User: A proline at the start of a short helix lies in the middle of this site, on glutathione-specific gamma-glutamylcyclotransferase from Synechococcus elongatus. I have a 70-residue minibinder modelled against it.

Target: MASAPWVFAYGSLIWRPDFAWQDRQPAVLRGWKRRFWQLSTDHRGTPSQPGRVVTLVPDAQAECVGVAFQLMGDVGAILTALDYREKDGYDRQELVIELQDQRQVTAIVYVAQAQNPRFAGPTPVPAIADQVRRSYGPSGSNAEYVLRLDQALTALGWEDPHVRAIANLVAA

Starting binder: MSKKSEGYKLFFYKLDGKYQFYFRSPEGDTFHKEFPISEYTEEEAFRLVDAELRKLGLTLEDVNIIYLKV

Predicted complex (target, then binder):
Amino acid sequence: MASAPWVFAYGSLIWRPDFAWQDRQPAVLRGWKRRFWQLSTDHRGTPSQPGRVVTLVPDAQAECVGVAFQLMGDVGAILTALDYREKDGYDRQELVIELQDQRQVTAIVYVAQAQNPRFAGPTPVPAIADQVRRSYGPSGSNAEYVLRLDQALTALGWEDPHVRAIANLVAA
Amino acid sequence: MSKKSEGYKLFFYKLDGKYQFYFRSPEGDTFHKEFPISEYTEEEAFRLVDAELRKLGLTLEDVNIIYLKV
């Protein structure tokens, strides 16, 4: 039987996967960088005061550290739920990641691409922090999201300079 | 009275292989400039930013420079 698929988490799925999993490892996605360049109008902001959440952007010289989850149980139902959770701007892709145990696996990754209407694109760190401080939505404050992501990455023994810089400005 | 005390801020940091500058005035005016580290020295980048400030009637002496560690 084929092994169950992997999901690569680089944002809120790191601390809130909301699905059953049988294996969980730190993992690296090469050729992509994590950036707060996606607007949130329905979770961490509103249409009149949008927040900021992460997406992945191609960059041949970059890598993104996150968490790989190997799914357990009803994979079809899990992926249907993930598609719905990420429906506002994120598309499912399959990308190769390197697990901490050094295996290379294909993982499901949700990416808000540059053509997405809520993709804000490159934005200065202090401007992102200003927006984060003022935004909140049904999932809580945008500041909570940013600080929780920084905490989750720190707990993995990793520091994302972009996330850390925003978190430091938001916490100040 | 110094413009620094009036809330004119210039953020400086390095990210994505570039010197990054973000200016913010108390009135809400902003600009963002970036300069590839492979093509500019830090001194050259600051000189070009001073030129942008002068278009607004300001100089580097008028802003509170905030160095972000990234």
């Amino acid at each position: 039987m084929a092994s169950a698929p992997w999901v690569f988490a680089y944002g809120s799925l790191i601390w809130r996967p909301d699905f059953a999993w049988q294996d969980r490892q730190p993992a690296v996605l090469r050729g992509w960088k994590r950036r707060f360049w996606q607007l949130s109008t329905d979770h961490r902001g509103t249409p009149s005061q949008p927040g900021r959440v992460v997406t992945l952007v191609p960059d041949a010289q970059a890598e993104c550290v996150g968490v790989a989850f190997q799914l357990m149980g009803d994979v079809g139902a899990i992926l249907t739920a993930l598609d719905y959770r990420e429906k506002d701007g994120y598309d499912r892709q399959e990308l190769v990641i390197e697990l901490q145990d050094q295996r290379q696996v294909t993982a499901i990754v949700y990416v808000a691409q540059a053509q997405n209407p809520r993709f804000a694109g490159p934005t200065p760190v202090p401007a992102i922090a200003d927006q984060v401080r003022r935004s909140y939505g049904p999932s809580g404050s945008n500041a909570e999201y940013v600080l929780r992501l920084d905490q989750a990455l720190t707990a993995l023994g990793w520091e994302d300079p972009h996330v850390r810089a925003i978190a430091n400005l938001v916490a100040a | 009275m110094s413009k620094k005390s009036e809330g004119y801020k210039l953020f400086f940091y390095k990210l994505d292989g570039k010197y990054q500058f973000y200016f913010r005035s108390p009135e809400g005016d902003t600009f963002h400039k970036e300069f590839p580290i492979s093509e500019y020295t830090e001194e050259e980048a600051f000189r070009l930013v001073d030129a942008e400030l002068r278009k607004l009637g300001l100089t580097l002496e008028d802003v509170n420079i905030i160095y972000l560690k990234v």

How do they meet?

Advisor: The structures, and whether each change helps or harms binding, come from computation and have not been checked by experiment. That proline is the target's P126, and the binder's F11, Y13, Y22 and L68 gather around it. The binder's R24 forms a salt bridge with the target's D130, though it also sits near the like-charged R133. Each mutant is built on and compared with the baseline, the best design so far.

User: The first mutant is D16P. The binder's D16 lies in a loop, forming salt bridges with the target's K33 and R35, close to the target's D59. What happens?

Advisor: The calculation strongly disfavors it, and no reliable bound arrangement emerges. Proline cannot form those salt bridges and also restricts the backbone, either of which could explain the loss.

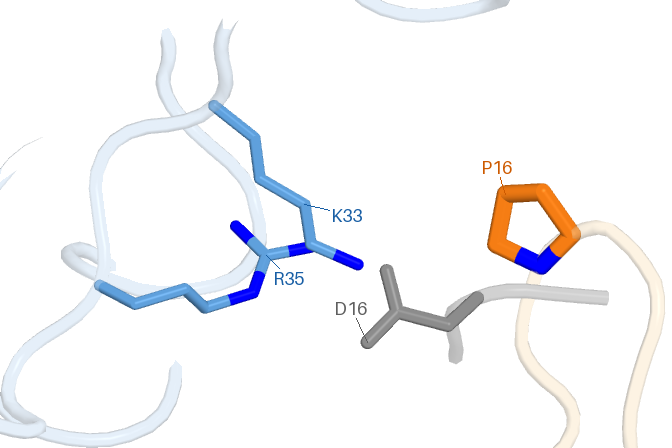
D16P laid onto the baseline pose beside the target's K33 and R35, with the old side chain gray, the new one orange and target residues blue. Each close-up shows one of several predicted models, with close polar atoms joined by dashes; the text counts only contacts that most of the models share.

User: What about D16Q together with L68M? The binder's L68, on its fourth strand, rests against the target's P126 and L169.

Advisor: The modelled interface deteriorates sharply, leaving no trustworthy pose. Glutamine is polar but uncharged, and methionine is more flexible than leucine. Since they arrive together, neither can be assigned the blame.

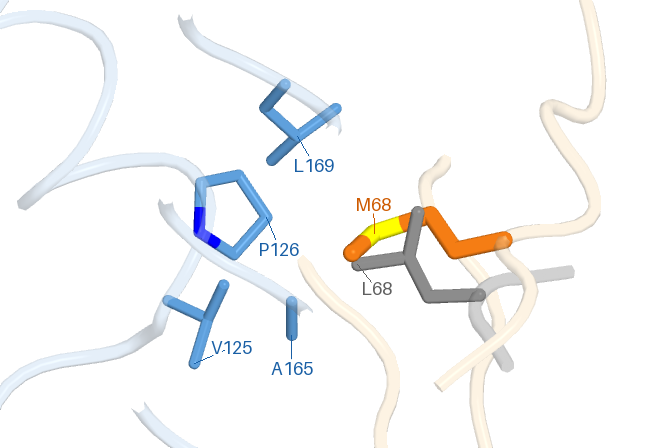
L68M with the target's V125, P126, A165 and L169.

User: And D16W, putting a large ring where the aspartate pairs with K33 and R35?

Advisor: This is heavily disfavored, and the binder's placement is again uncertain. Tryptophan offers plenty of surface, but presumably that cannot replace a negative charge beside two basic side chains.

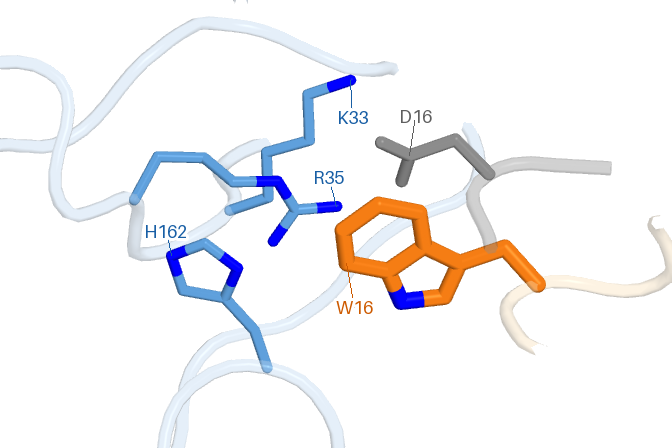
D16W with the target's K33, R35 and H162.

User: Next come Y19L and V70L. Y19, on the binder's second strand, has no lasting target contact, while V70, its final residue, touches the target's P161.

Advisor: The modelled interface improves, and both changes enter the baseline. L19 still makes no lasting contact, whereas L70 reaches the target's A165 as well as P161. The longer hydrophobic side chain is a plausible cause, but this mutant cannot separate the two changes.

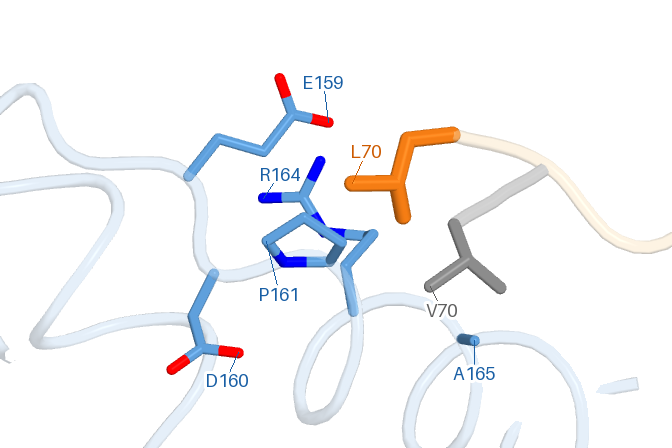
V70L with the target's E159, D160, P161, R164 and A165, the old binder laid onto the new pose.

User: With L70 against P161 and A165, how does L70F fare?

Advisor: The calculation disfavors it, so leucine stays. F70 keeps both partners and adds the target's R164, so the contacts alone do not explain the result. A flat, rigid ring may simply fit this helix surface less well.

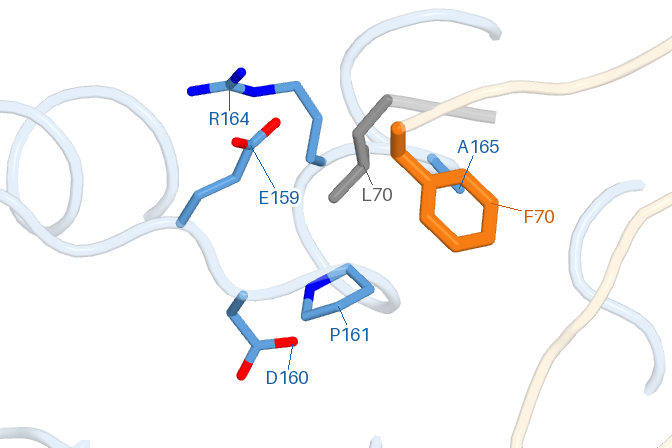
L70F with the target's E159, D160, P161, R164 and A165.

User: What does S2R do? S2 is in the binder's first helix, without a steady partner on the target.

Advisor: The prediction is essentially unchanged, and the baseline keeps serine. Arginine finds no steady partner either, which is probably why the added charge matters little.

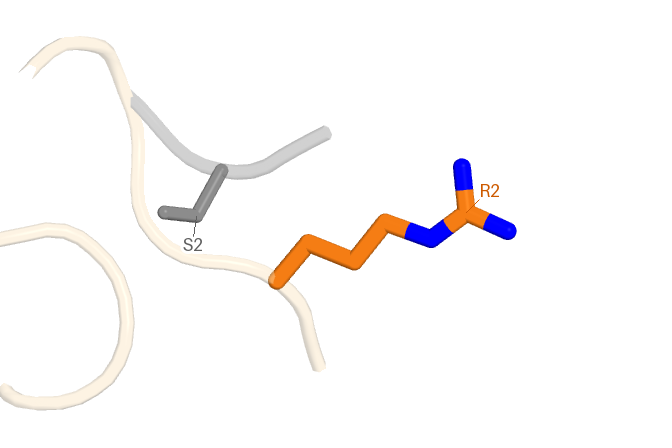
S2R, with no target residue close enough to be drawn.

User: Now take T30E with L70V. T30, on the binder's third strand, makes no regular contact, and L70 covers P161 and A165.

Advisor: Here the modelled interface deteriorates, and neither change is kept. E30 makes no regular contact, and V70 holds P161 but loses A165. That fits the idea that leucine's reach is useful, although the new glutamate could also contribute.

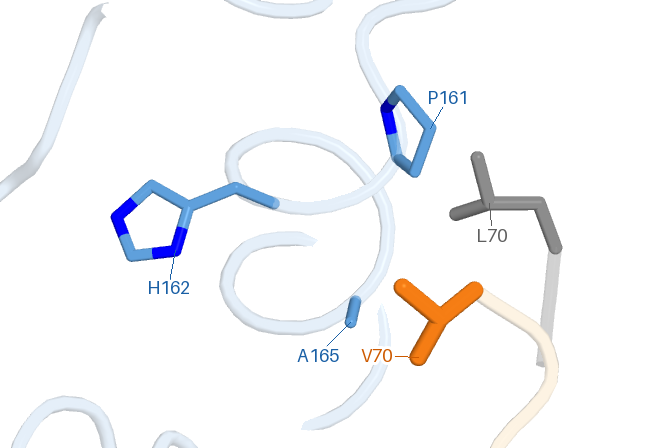
L70V with the target's P161, H162 and A165, the old binder laid onto the new pose.

User: How about D16K? In this baseline, D16 also rests against K33, besides its salt bridges to K33 and R35.

Advisor: It is disfavored by a wide margin, with no dependable pose. Lysine could in principle pair with the target's D59, but the likelier effect is repulsion from K33 and R35.

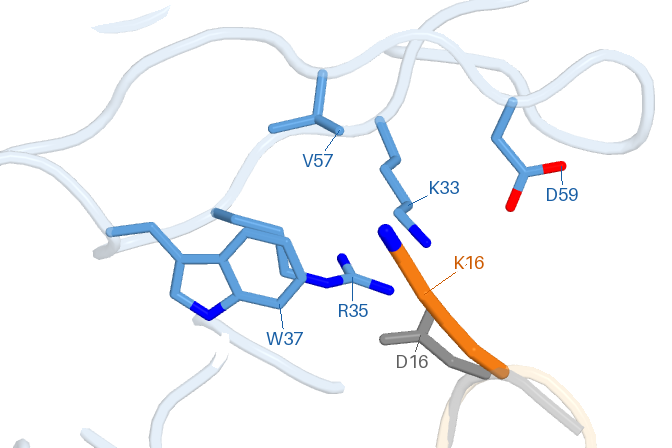
D16K laid onto the baseline pose, with the target's K33, R35, W37, V57 and D59.

User: L70R puts a charge on the residue lying over P161 and A165. What follows?

Advisor: The calculation disfavors this mutant. R70 only grazes the target's E159. Elsewhere, the binder's L15 gains contact with the target's H162, while L68 loses P126. Taken with valine and phenylalanine, this suggests that position 70 suits a medium-sized aliphatic side chain.

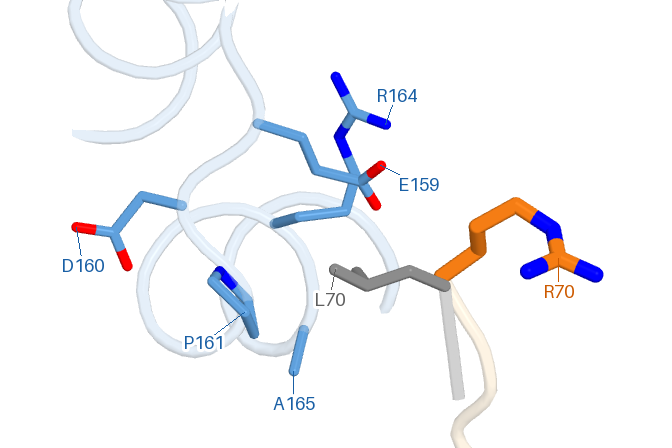
L70R with the target's E159, D160, P161, R164 and A165.

User: And D16F, in place of the aspartate bridging K33 and R35?

Advisor: The modelled interface deteriorates greatly. F16 lies against the target's R35 and H162, and the binder shifts. Its L15 gains A165 and its L70 trades P161 for L169, while its Y13 loses both packing and a backbone hydrogen bond with the target's V125. Every replacement tried for D16 removes the negative charge, which is the simplest shared explanation.

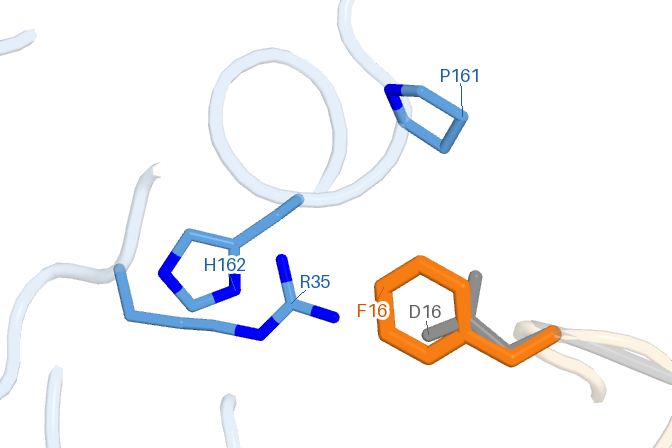
D16F with the target's R35, P161 and H162, the old binder laid onto the new pose.

User: What about H32W? H32, on the binder's third strand, touches the target's P124.

Advisor: This one is favored by the calculation and joins the baseline. W32 spans the target's P122, T123 and P124. Proline rings pack well against aromatic faces, so the broader indole probably covers this loop better than histidine does.

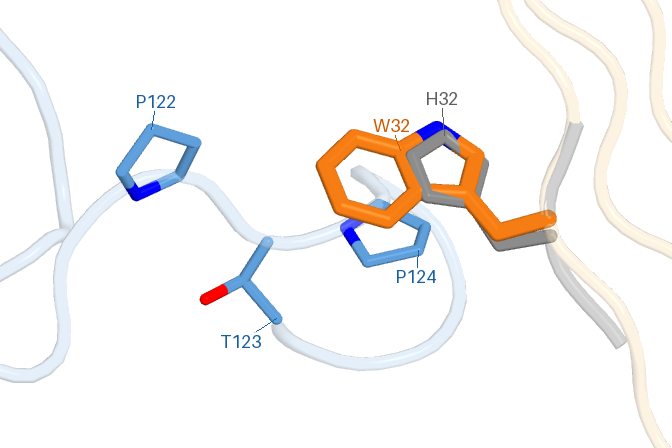
H32W with the target's P122, T123 and P124.

User: Then there is L15E, on the binder's first strand. L15 only brushes the target's R35, V125 and H162.

Advisor: The modelled interface improves, and E15 is carried forward. It lies along R35, forms a salt bridge with it and makes a hydrogen bond to H162. A carboxylate appears to suit these polar neighbors better than a loosely packed leucine.

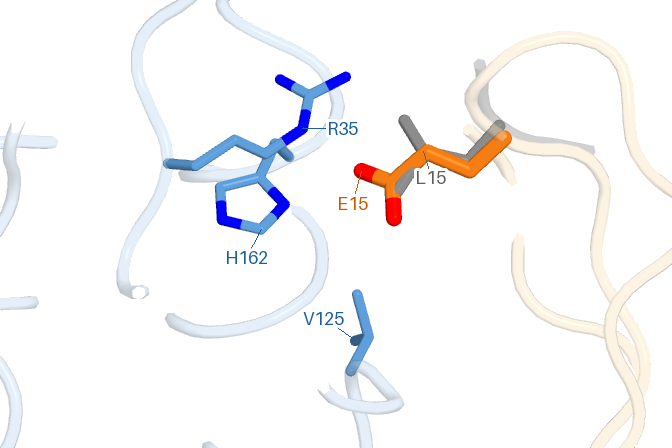
L15E with the target's R35, V125 and H162.

User: How does Y13R come out? The binder's Y13 sits against the target's V125 and P126 and hydrogen-bonds to the V125 backbone.

Advisor: It is strongly disfavored, and the prediction settles on no convincing pose. Arginine can donate hydrogen bonds, but it probably cannot reproduce the way tyrosine combines one with a ring resting on nonpolar residues.

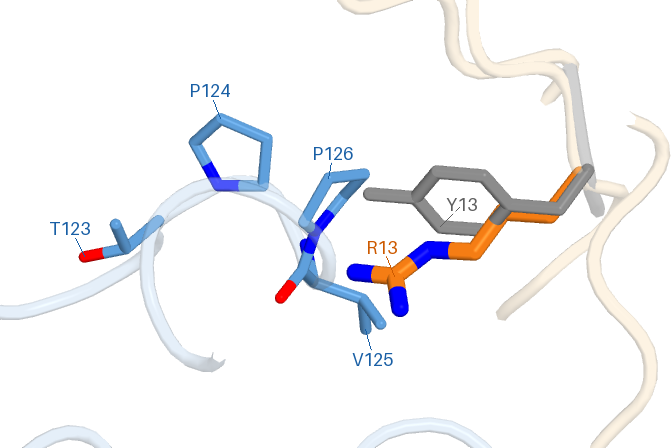
Y13R laid onto the baseline pose, with the target's T123, P124, V125 and P126.

User: And K4R? K4, in the binder's first helix, has no persistent target contact.

Advisor: The calculation is about neutral, so lysine remains. R4 keeps the same charge and likewise has no persistent contact, so the interface presumably sees little difference.

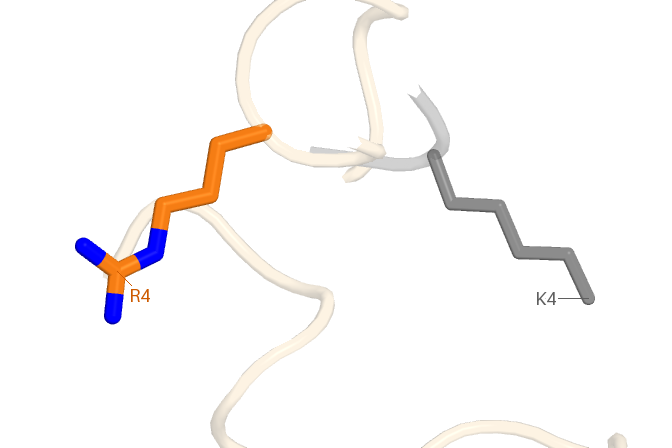
K4R, the old binder laid onto the new pose, with no target residue close enough to be drawn.

User: What happens with L68A, shortening the side chain that meets P126 and L169?

Advisor: The modelled interface suffers a large deterioration. A68 has no stable target contact. The binder's F11 picks up L169, but E15 loses its salt bridge to R35. Alanine probably leaves a gap in the hydrophobic center, disturbing how the rest of the binder sits.

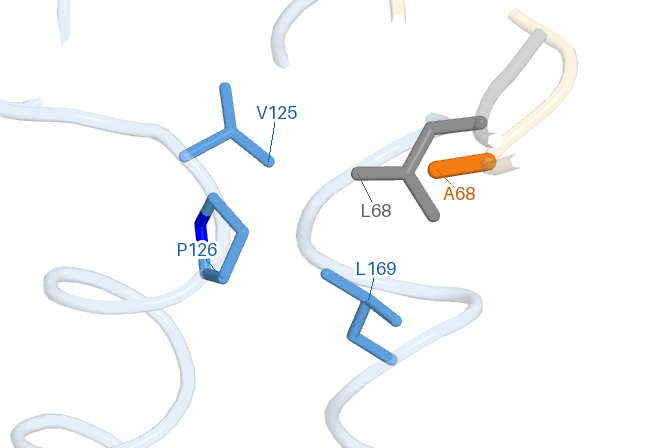
L68A with the target's V125, P126 and L169.

User: Which design comes out best overall?

Advisor: The one carrying L15E, Y19L, H32W and V70L. The calculation favors it greatly over the start, and its interface is predicted with confidence.

Final binder: MSKKSEGYKLFFYKEDGKLQFYFRSPEGDTFWKEFPISEYTEEEAFRLVDAELRKLGLTLEDVNIIYLKL

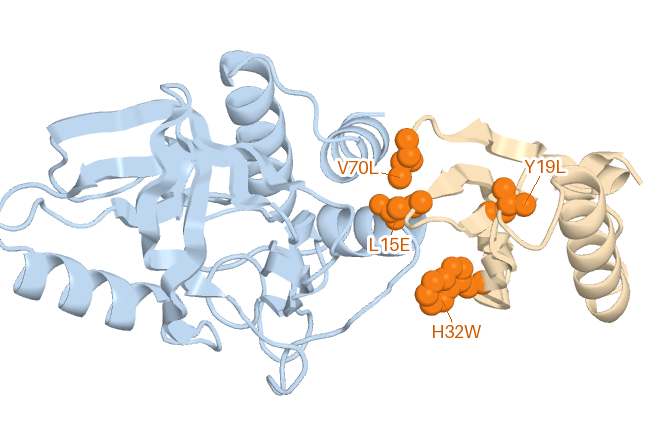
The whole final complex, with the target pale blue, the binder pale orange and the side chains that differ from the start as orange spheres.

User: So what does this target want from a binder?

Advisor: The predictions favor a hydrophobic center around the target's P126, with tyrosine at binder position 13 bonding to the V125 backbone and leucine at 68 reaching L169. The binder's F11 and Y22 complete that center and its R24 pairs with D130, though those three are untested.

Around the center, the predictions favor acidic side chains facing the target's basic patch: aspartate at 16 for K33 and R35, and glutamate at 15 for R35 and H162. They also favor tryptophan at 32 over the P122 to P124 loop, and leucine at 70 over P161 and A165. The changes tried at 2 and 4 make little difference. By these calculations, the things to avoid are losing the negative charge at 16, putting arginine at 13, shrinking 68 to alanine, and placing phenylalanine or arginine at 70.